Student: The target is a CYTH domain-containing protein from Mycetocola, with this sequence: MFDQASLGLPSEQASFNALGQALYVLIQPGDTRIEYEVNLLHGVGFARTRVFTPAGQKEHKGERYESITTPFAVLKSAQDLRAACYREGNGTWFSAKIVVTAQGSASAEYNYDTEPEGFPGDVVTDPAAYVEDQEFFPRNLSAQPEWLRQRLAEGQASIEASGNKRERR

The starting binder is a 116-residue nanobody: QLQLVESGGGLVQAGGSMRLSCAASGTIDDGYMGWHRQAPGKQRELVAKIFLDTTRYDDSVKGRFTISRDNTKNTVYLQMNSLKVEDTAVYYCAARYYDDDNRRYWGQGTQVTVSS

Structure prediction before any mutation:
């Protein structure tokens, strides 16, 4: 079952450690943890990085935090981790939550099965982006949840409609 | 706060070339920058984008347009070759901020007019 999808890429553990380190270097004295959340496809992504700290100007469930722009290195490391998690015929995850504490621990939650919940202000992902993602991280039909099959069909129809508008030659 | 300023547009003959630039007013370190365009009476459409290491082009411009960026200058470029009258539009630069709102920022646009 398990194919070495990380051939030519760092192992899944090495990729996770790289992402964890990219997040950990953002921690400053007094911070308690960083929560990184990402929805990612091959060609599009949405993310947020929250630094939990007593001096934070925002609040979530009684905890103060500040939101920072996700550094390029973090988003790139998340992309690398997503590729390392790919398994032939079974795809990879669509969203993840990574938590890194000031004590140096890191944990991850991955979502392979449900359509990701968007972030506030997020635009609905263009279904064509799922078609593109399937080209790079294919899932066999048996590994495609119903919502994904629907998005792939919508995206394919959209691509075909766009192609039909081209001048014939 | 973050401002994107397009430049390089203008009038050009069909078959000609033009290079658009988009400069950011501050440091941006995000995974997405792109060019969109809006022709009169049409919806704004993606022309080209860079997402991390991936580039994508609308099929109508593939092979003619090239997107690139220079991170040391916080600038993205669109090189447009073999221009057609159909490329006439206002061209907008876009960047995404990966914060709580995942806000996309737009420039004010630069007009490109291709005459036959």
């Amino acid at each position: 079952m398990f194919d070495q999808a990380s051939l030519g890429l760092p192992s899944e553990q090495a990729s996770f450690n790289a992402l964890g380190q990219a997040l950990y270097v953002l921690i400053q004295p007094g911070d308690t943890r960083i929560e990184y959340e990402v929805n990612l496809l091959h060609g599009v992504g949405f993310a947020r990085t929250r630094v939990f700290t007593p001096a934070g100007q925002k609040e979530h469930k009684g905890e103060r935090y500040e939101s920072i722009t996700t550094p390029f290195a973090v988003l790139k490391s998340a992309q690398d981790l997503r590729a390392a998690c790919y398994r032939e015929g079974n795809g990879t995850w669509f969203s993840a939550k990574i938590v890194v504490t000031a004590q140096g621990s890191a944990s991850a939650e991955y979502n392979y099965d449900t359509e990701p919940e968007g972030f506030p202000g997020d635009v609905v992902t263009d279904p064509a982006a799922y078609v593109e993602d399937q080209e790079f991280f294919p899932r066999n039909l048996s590994a495609q949840p119903e919502w994904l099959r629907q998005r792939l069909a919508e995206g394919q129809a959209s691509i075909e409609a766009s192609g039909n508008k081209r001048e014939r030659r | 706060q973050l401002q994107l300023v397009e430049s390089g547009g203008g009038l050009v003959q069909a078959g000609g070339s033009m290079r658009l630039s988009c400069a950011a007013s501050g440091t941006i370190d995000d995974g997405y920058m792109g060019w969109h365009r809006q022709a009169p009476g049409k919806q704004r459409e993606l022309v080209a984008k860079i997402f991390l290491d991936t580039t994508r082009y609308d099929d109508s411009v593939k092979g003619r347009f090239t997107i690139s960026r220079d991170n040391t200058k916080n600038t993205v470029y669109l090189q447009m070759n073999s221009l057609k009258v159909e490329d006439t539009a206002v061209y907008y630069c876009a960047a995404r901020y990966y914060d709580d709102d995942n806000r996309r920022y737009w420039g004010q646009g630069t007009q490109v007019t291709v005459s036959s």

Numbering runs sequentially along each chain, without an antibody scheme. How does the nanobody sit?

Tutor: All the structures and outcomes here are model predictions, not experimental results. In the binder's CDR2, F51 lies against target L40, G43 through G45 and L75, while L52 meets the target helix from F72 to Q79. Binder D53 and R56 form salt bridges with target K76 and E132, respectively. In CDR3, R96, Y98 and N102 gather around target F46, and D100 pairs with target R50 and K58. CDR1 touches target P71 and F72 through D29.

Student: With that as the template, what does D53P do in CDR2?

Tutor: It is expected to hurt badly. The aspartate pairs with target K76, and with proline there the binder cannot be placed reliably. Proline removes the charge and constrains the backbone, and either could be responsible.

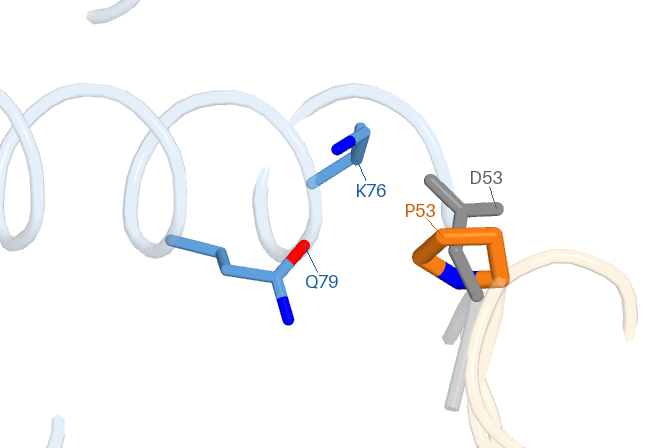
D53P laid onto the template's pose near target K76 and Q79, with the old side chain gray, the new one orange and target residues blue. Here and below, any dashes link polar atoms that lie close in one sampled model; a bond that most other predictions lack is treated as absent in the text.

Student: What about D29M in CDR1?

Tutor: That is predicted to boost binding, and the design becomes the template. The aspartate rests on target P71 and hydrogen-bonds to the F72 backbone, whereas methionine makes no lasting contact. The contacts don't explain the gain, though shedding the charge may matter.

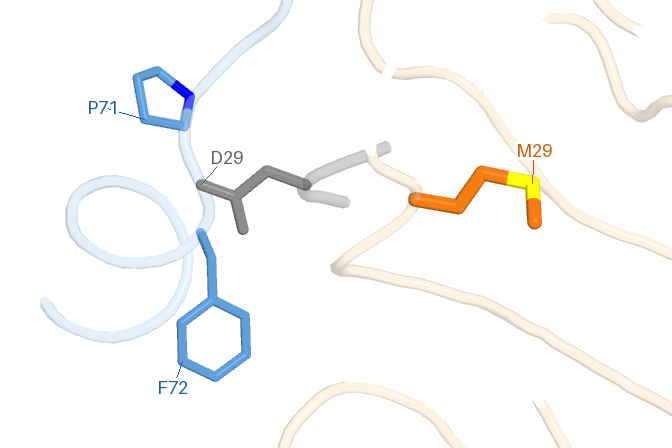
D29M beside target P71 and F72.

Student: And M29A at the same position?

Tutor: Alanine is expected to help further, so it goes into the template. Neither side chain holds a steady contact with the target. A small residue may simply be easier for the loop to accommodate.

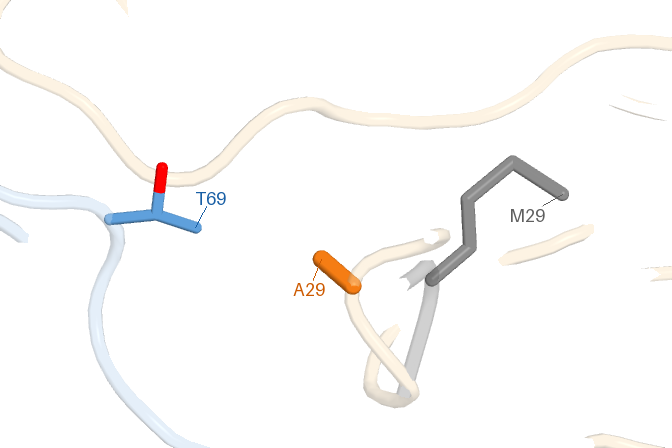
M29A near target T69.

Student: How does D100V in CDR3 fare?

Tutor: It is predicted to diminish binding sharply. D100 makes salt bridges with target R50 and K58 and hydrogen bonds with target Y65 and S67. Valine's side chain can do neither, and no dependable pose emerges.

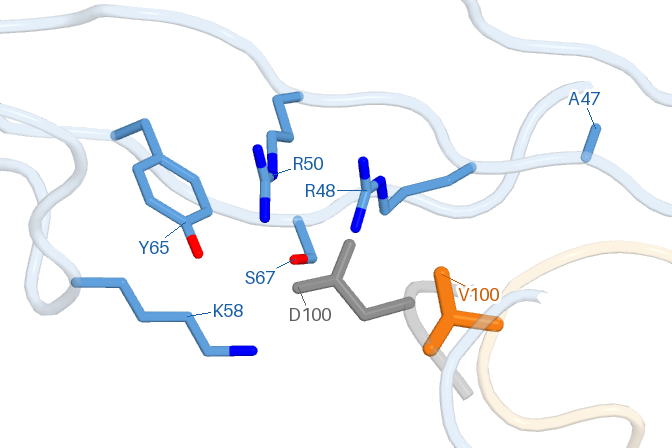
D100V among target R50, K58, Y65 and S67.

Student: Suppose a design combines D30N, R96L and N102G.

Tutor: Together they are expected to hurt greatly. Binder position 30 trades target F72 for T70. Leucine at 96 still touches target F46 but lacks the salt bridge that arginine makes with target D122 in this template. Glycine at 102 lets go of target F46 and A47, and the binder shifts. This design alone cannot apportion the blame.

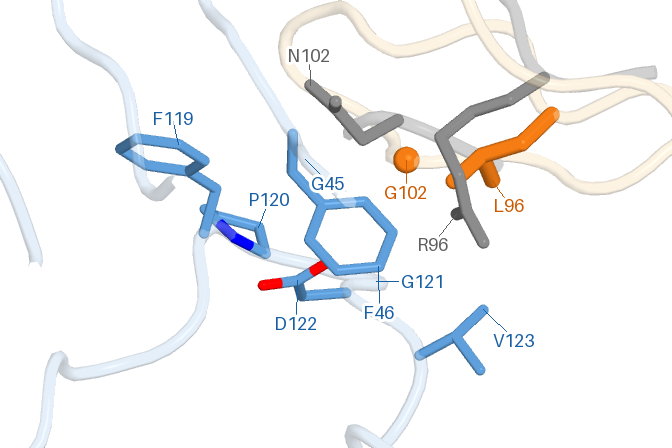
N102G and R96L near target F46, P120, G121 and D122.

Student: What happens with Y98S in CDR3?

Tutor: Predicted binding is much diminished. Y98 nestles against target F46, A47 and L75, hydrogen-bonds to the target's G45 backbone, and uses its own backbone to bond with target T70. Serine replaces all this with a hydrogen bond to the target's A47 backbone. In this template, the ring seems to hold the loop in place.

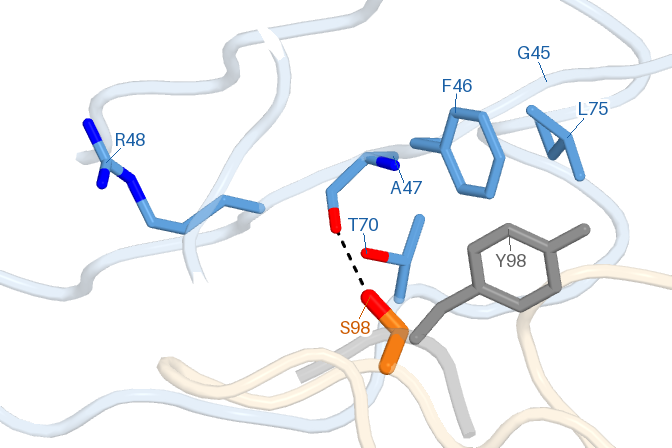
Y98S with target G45, F46, A47, T70 and L75.

Student: And N102G by itself?

Tutor: Even alone, it is expected to hurt severely. Asparagine leans on target F46 and hydrogen-bonds to the backbone of target A47. Glycine only grazes target P120 and G121, and the binder moves, perhaps because CDR3 loses a support and gains flexibility. This could account for the triple mutant's result, though it doesn't show that D30N and R96L are harmless.

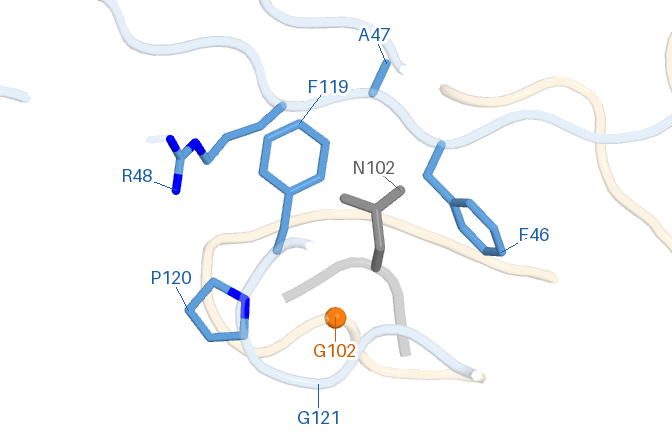
N102G near target F46, A47, P120 and G121.

Student: What comes of T54N, D99I and D100L together?

Tutor: The combination is predicted to diminish binding steeply. N54 adds hydrogen bonds to target H42, and binder position 99 remains marginal to the interface. L100, however, loses the aspartate's whole polar network, and the binder settles differently. Given D100V, I suspect position 100, but the mutations aren't separated here.

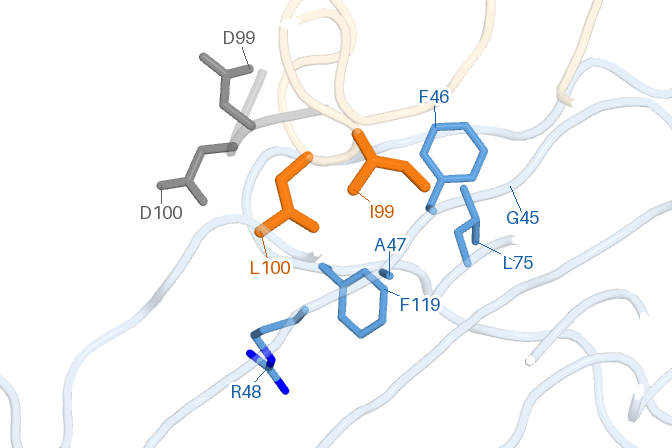
D100L and D99I near target F46, A47 and R48, with the old binder laid onto the new pose.

Student: How about a different aromatic residue, with Y98W?

Tutor: Tryptophan is expected to hurt a great deal. It still meets target F46 and A47, but loses L75 and the hydrogen bonds to G45 and T70 as the binder repositions. The larger ring probably cannot sit where tyrosine does.

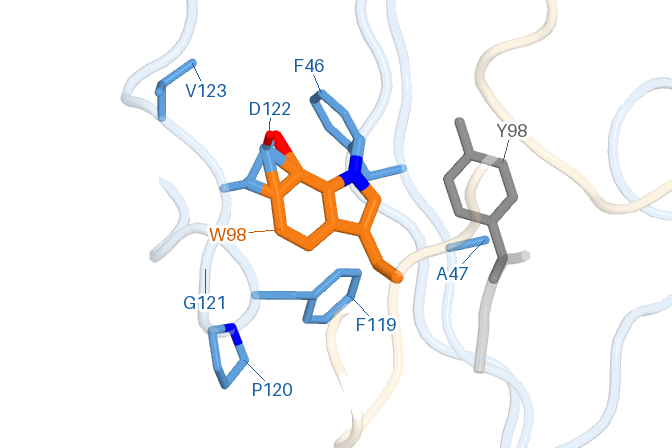
Y98W near target F46, A47 and F119, with the old binder laid onto the new pose.

Student: What does D100N do?

Tutor: It is predicted to diminish binding drastically. The aspartate's links to target R50, K58, Y65 and S67 give way to a complex with no trustworthy arrangement. Asparagine is about the same size and can still form hydrogen bonds, so the negative charge is probably what this site needs. That also fits the valine and leucine designs.

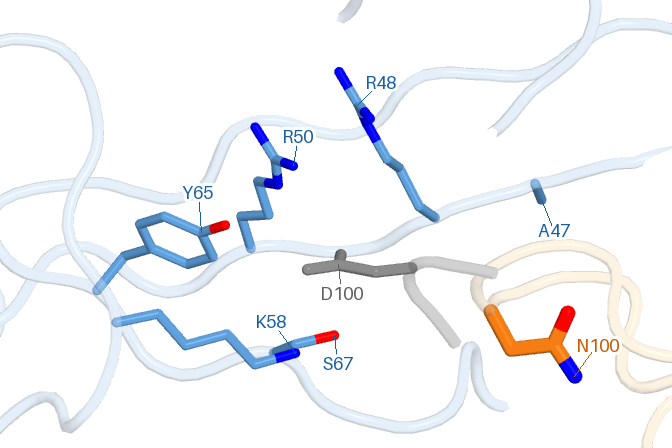
D100N laid onto the template's pose, with target R50, K58, Y65 and S67.

Student: Take D53T, T54I and R96Y as one design. What then?

Tutor: That set is expected to hurt considerably. T53 loses the salt bridge to target K76, while I54 lies against target H42 and G43. Y96 keeps target F46 but exchanges the D122 salt bridge for contact with V123, and the pose changes. The added packing may be a poor substitute for the charge pairs, although no mutation can be singled out.

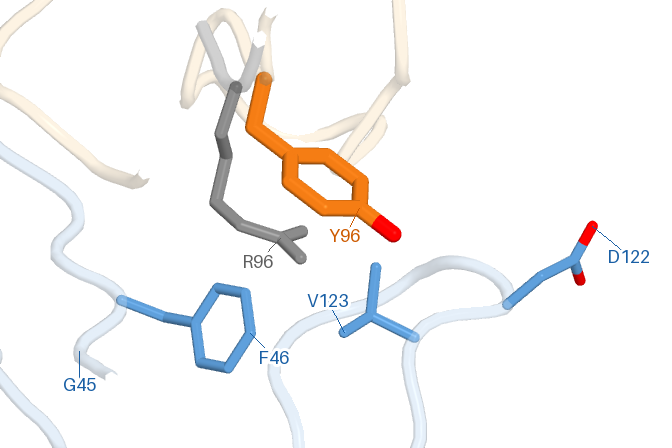
R96Y beside target F46, D122 and V123.

Student: And D30P, K49D and R56H together?

Tutor: They are predicted to boost binding greatly, and this design becomes the template. P30 only brushes target F72, which the aspartate lies against. Binder position 49 gives up a hydrogen bond to the target's G43 backbone and sits at the fringe of target R169. H56 replaces the salt bridge to target E132 with a hydrogen bond and close packing. Elsewhere, binder I28, A29 and Y32 gain contacts with target T69, F72 and R169, respectively. Proline may set the shape of CDR1, and an acid may suit the surroundings of R169, but the credit belongs to the group.

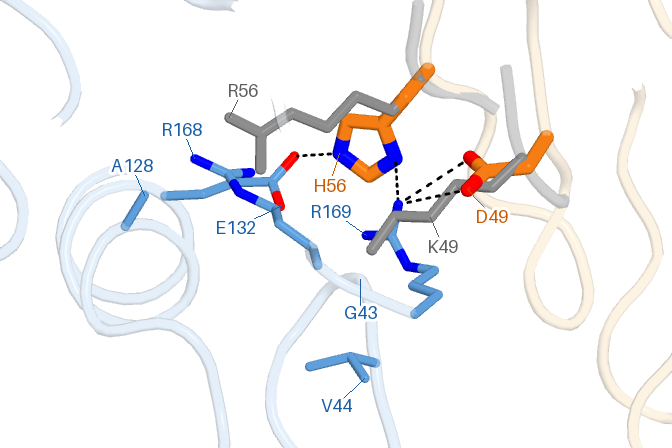
R56H and K49D near target G43, E132 and R169.

Student: From there, what do Y32P, F51V and D99M do?

Tutor: They are expected to hurt heavily, and the binder has no reliable placement. In the template, Y32 touches target R169, F51 covers target L40 and G43 through G45, and D99 hardly engages. Removing both aromatic rings is a plausible cause, though proline could also distort CDR1.

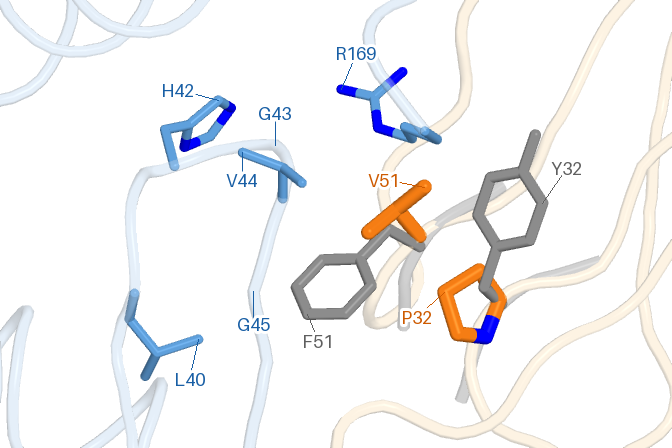
F51V and Y32P laid onto the template's pose, with target L40, G43, V44, G45 and R169.

Student: What if H56R restores the arginine?

Tutor: Predicted binding is essentially unchanged, and the template keeps histidine. Arginine forms a salt bridge with target E132 in place of histidine's hydrogen bond and packing, while binder Y32 loses target R169. Either residue seems to serve, which suggests the earlier gain owes more to D30P, K49D or both.

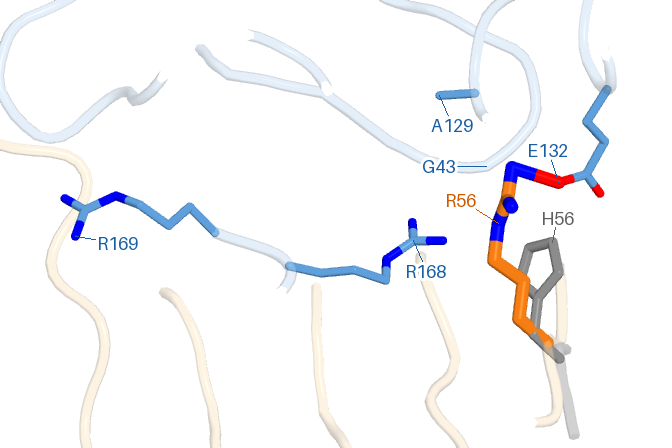
H56R near target E132 and R169.

Student: How does L52R in CDR2 turn out?

Tutor: It is predicted to diminish binding markedly. Leucine fits against F72, L75 and Q79 on the target helix, and with arginine no convincing pose remains. A long, charged side chain is probably ill suited to this largely nonpolar patch.

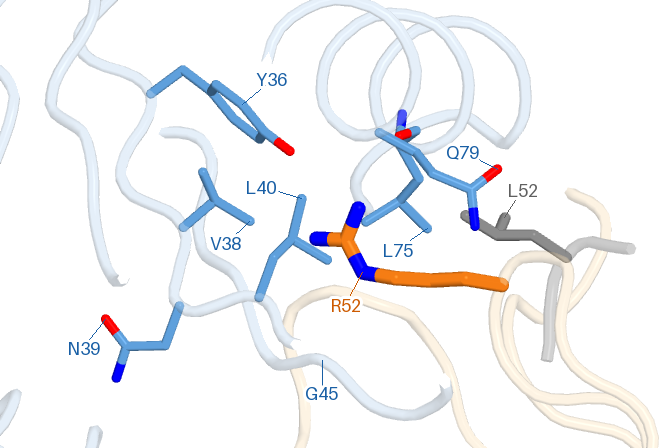
L52R laid onto the template's pose, with target L40, L75 and Q79.

Student: And D49R?

Tutor: That is expected to hurt. Whereas aspartate scarcely reaches target R169, arginine hydrogen-bonds to the target's G43 backbone and pairs with E132. Yet binder Y32 loses target R169, T54 loses target G43, and D58 loses its salt bridge to target K165. A positive charge near R169 may cost more than the new bonds return.

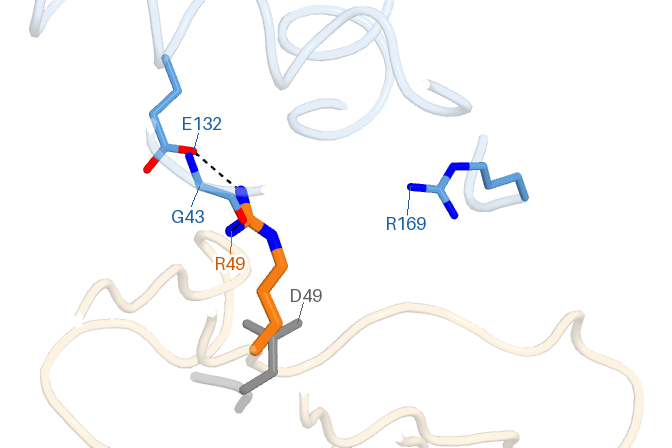
D49R among target G43, E132 and R169.

Student: What does Y98S do on the current template?

Tutor: Here it is expected to make little difference, and tyrosine stays. Serine loses target F46 but keeps A47, L75 and the backbone bonding to T70, which it forfeits in the earlier template. Perhaps the rest of the interface now holds CDR3 in place without the ring.

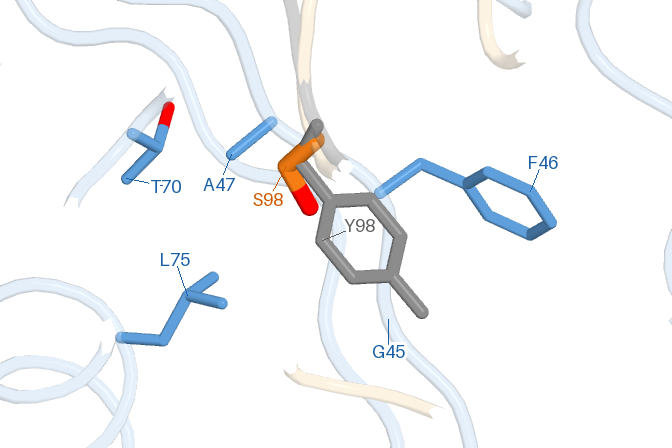
Y98S beside target F46, A47, T70 and L75.

Student: What about A29D, which restores the starting residue?

Tutor: It is predicted to diminish binding, so alanine stays. Both residues touch target F72, but binder D100 loses part of its hold on target S67. Placing a charge against a nonpolar ring may be costly, which agrees with both methionine and alanine ranking above aspartate.

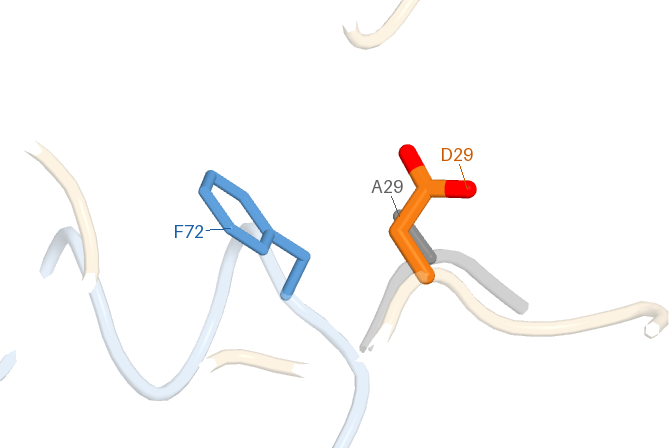
A29D next to target F72.

Student: Which design ranks highest overall?

Tutor: The one carrying D29A, D30P, K49D and R56H. Its interface is modelled with confidence, and it is predicted to bind far better than the start. Its sequence is: QLQLVESGGGLVQAGGSMRLSCAASGTIAPGYMGWHRQAPGKQRELVADIFLDTTHYDDSVKGRFTISRDNTKNTVYLQMNSLKVEDTAVYYCAARYYDDDNRRYWGQGTQVTVSS

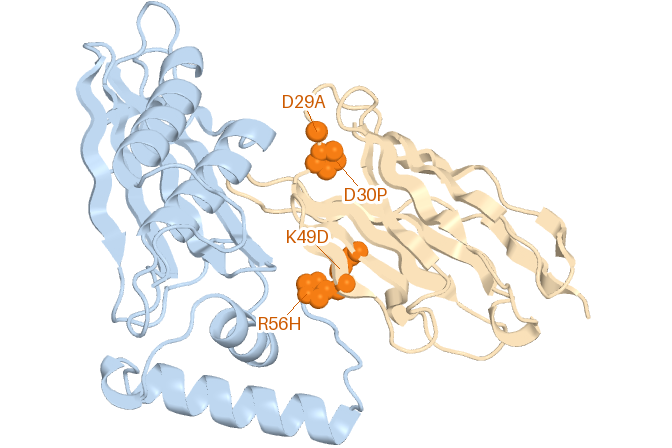
The whole final complex, with the target pale blue, the binder pale orange and the side chains that differ from the start as orange spheres.

Student: So what does this target want from a binder?

Tutor: The predictions favor aspartate at binder position 100, facing target R50 and K58, and probably at 53, facing target K76. They favor a nonpolar leucine at 52 against the target helix and asparagine at 102 beside target F46. The binder's aromatic F51 also looks important, though it changes only alongside other residues. At binder position 98, tyrosine is the safest choice, and keeping the backbone paired with target T70 seems to matter more than the ring itself.

Around that core, the favored binder has a small, uncharged residue at 29, proline at 30 together with aspartate at 49, and either histidine or arginine at 56 for target E132. The predictions argue against neutralizing D100, and against aspartate at 29, arginine at 49 or 52, proline at 53, tryptophan at 98 and glycine at 102.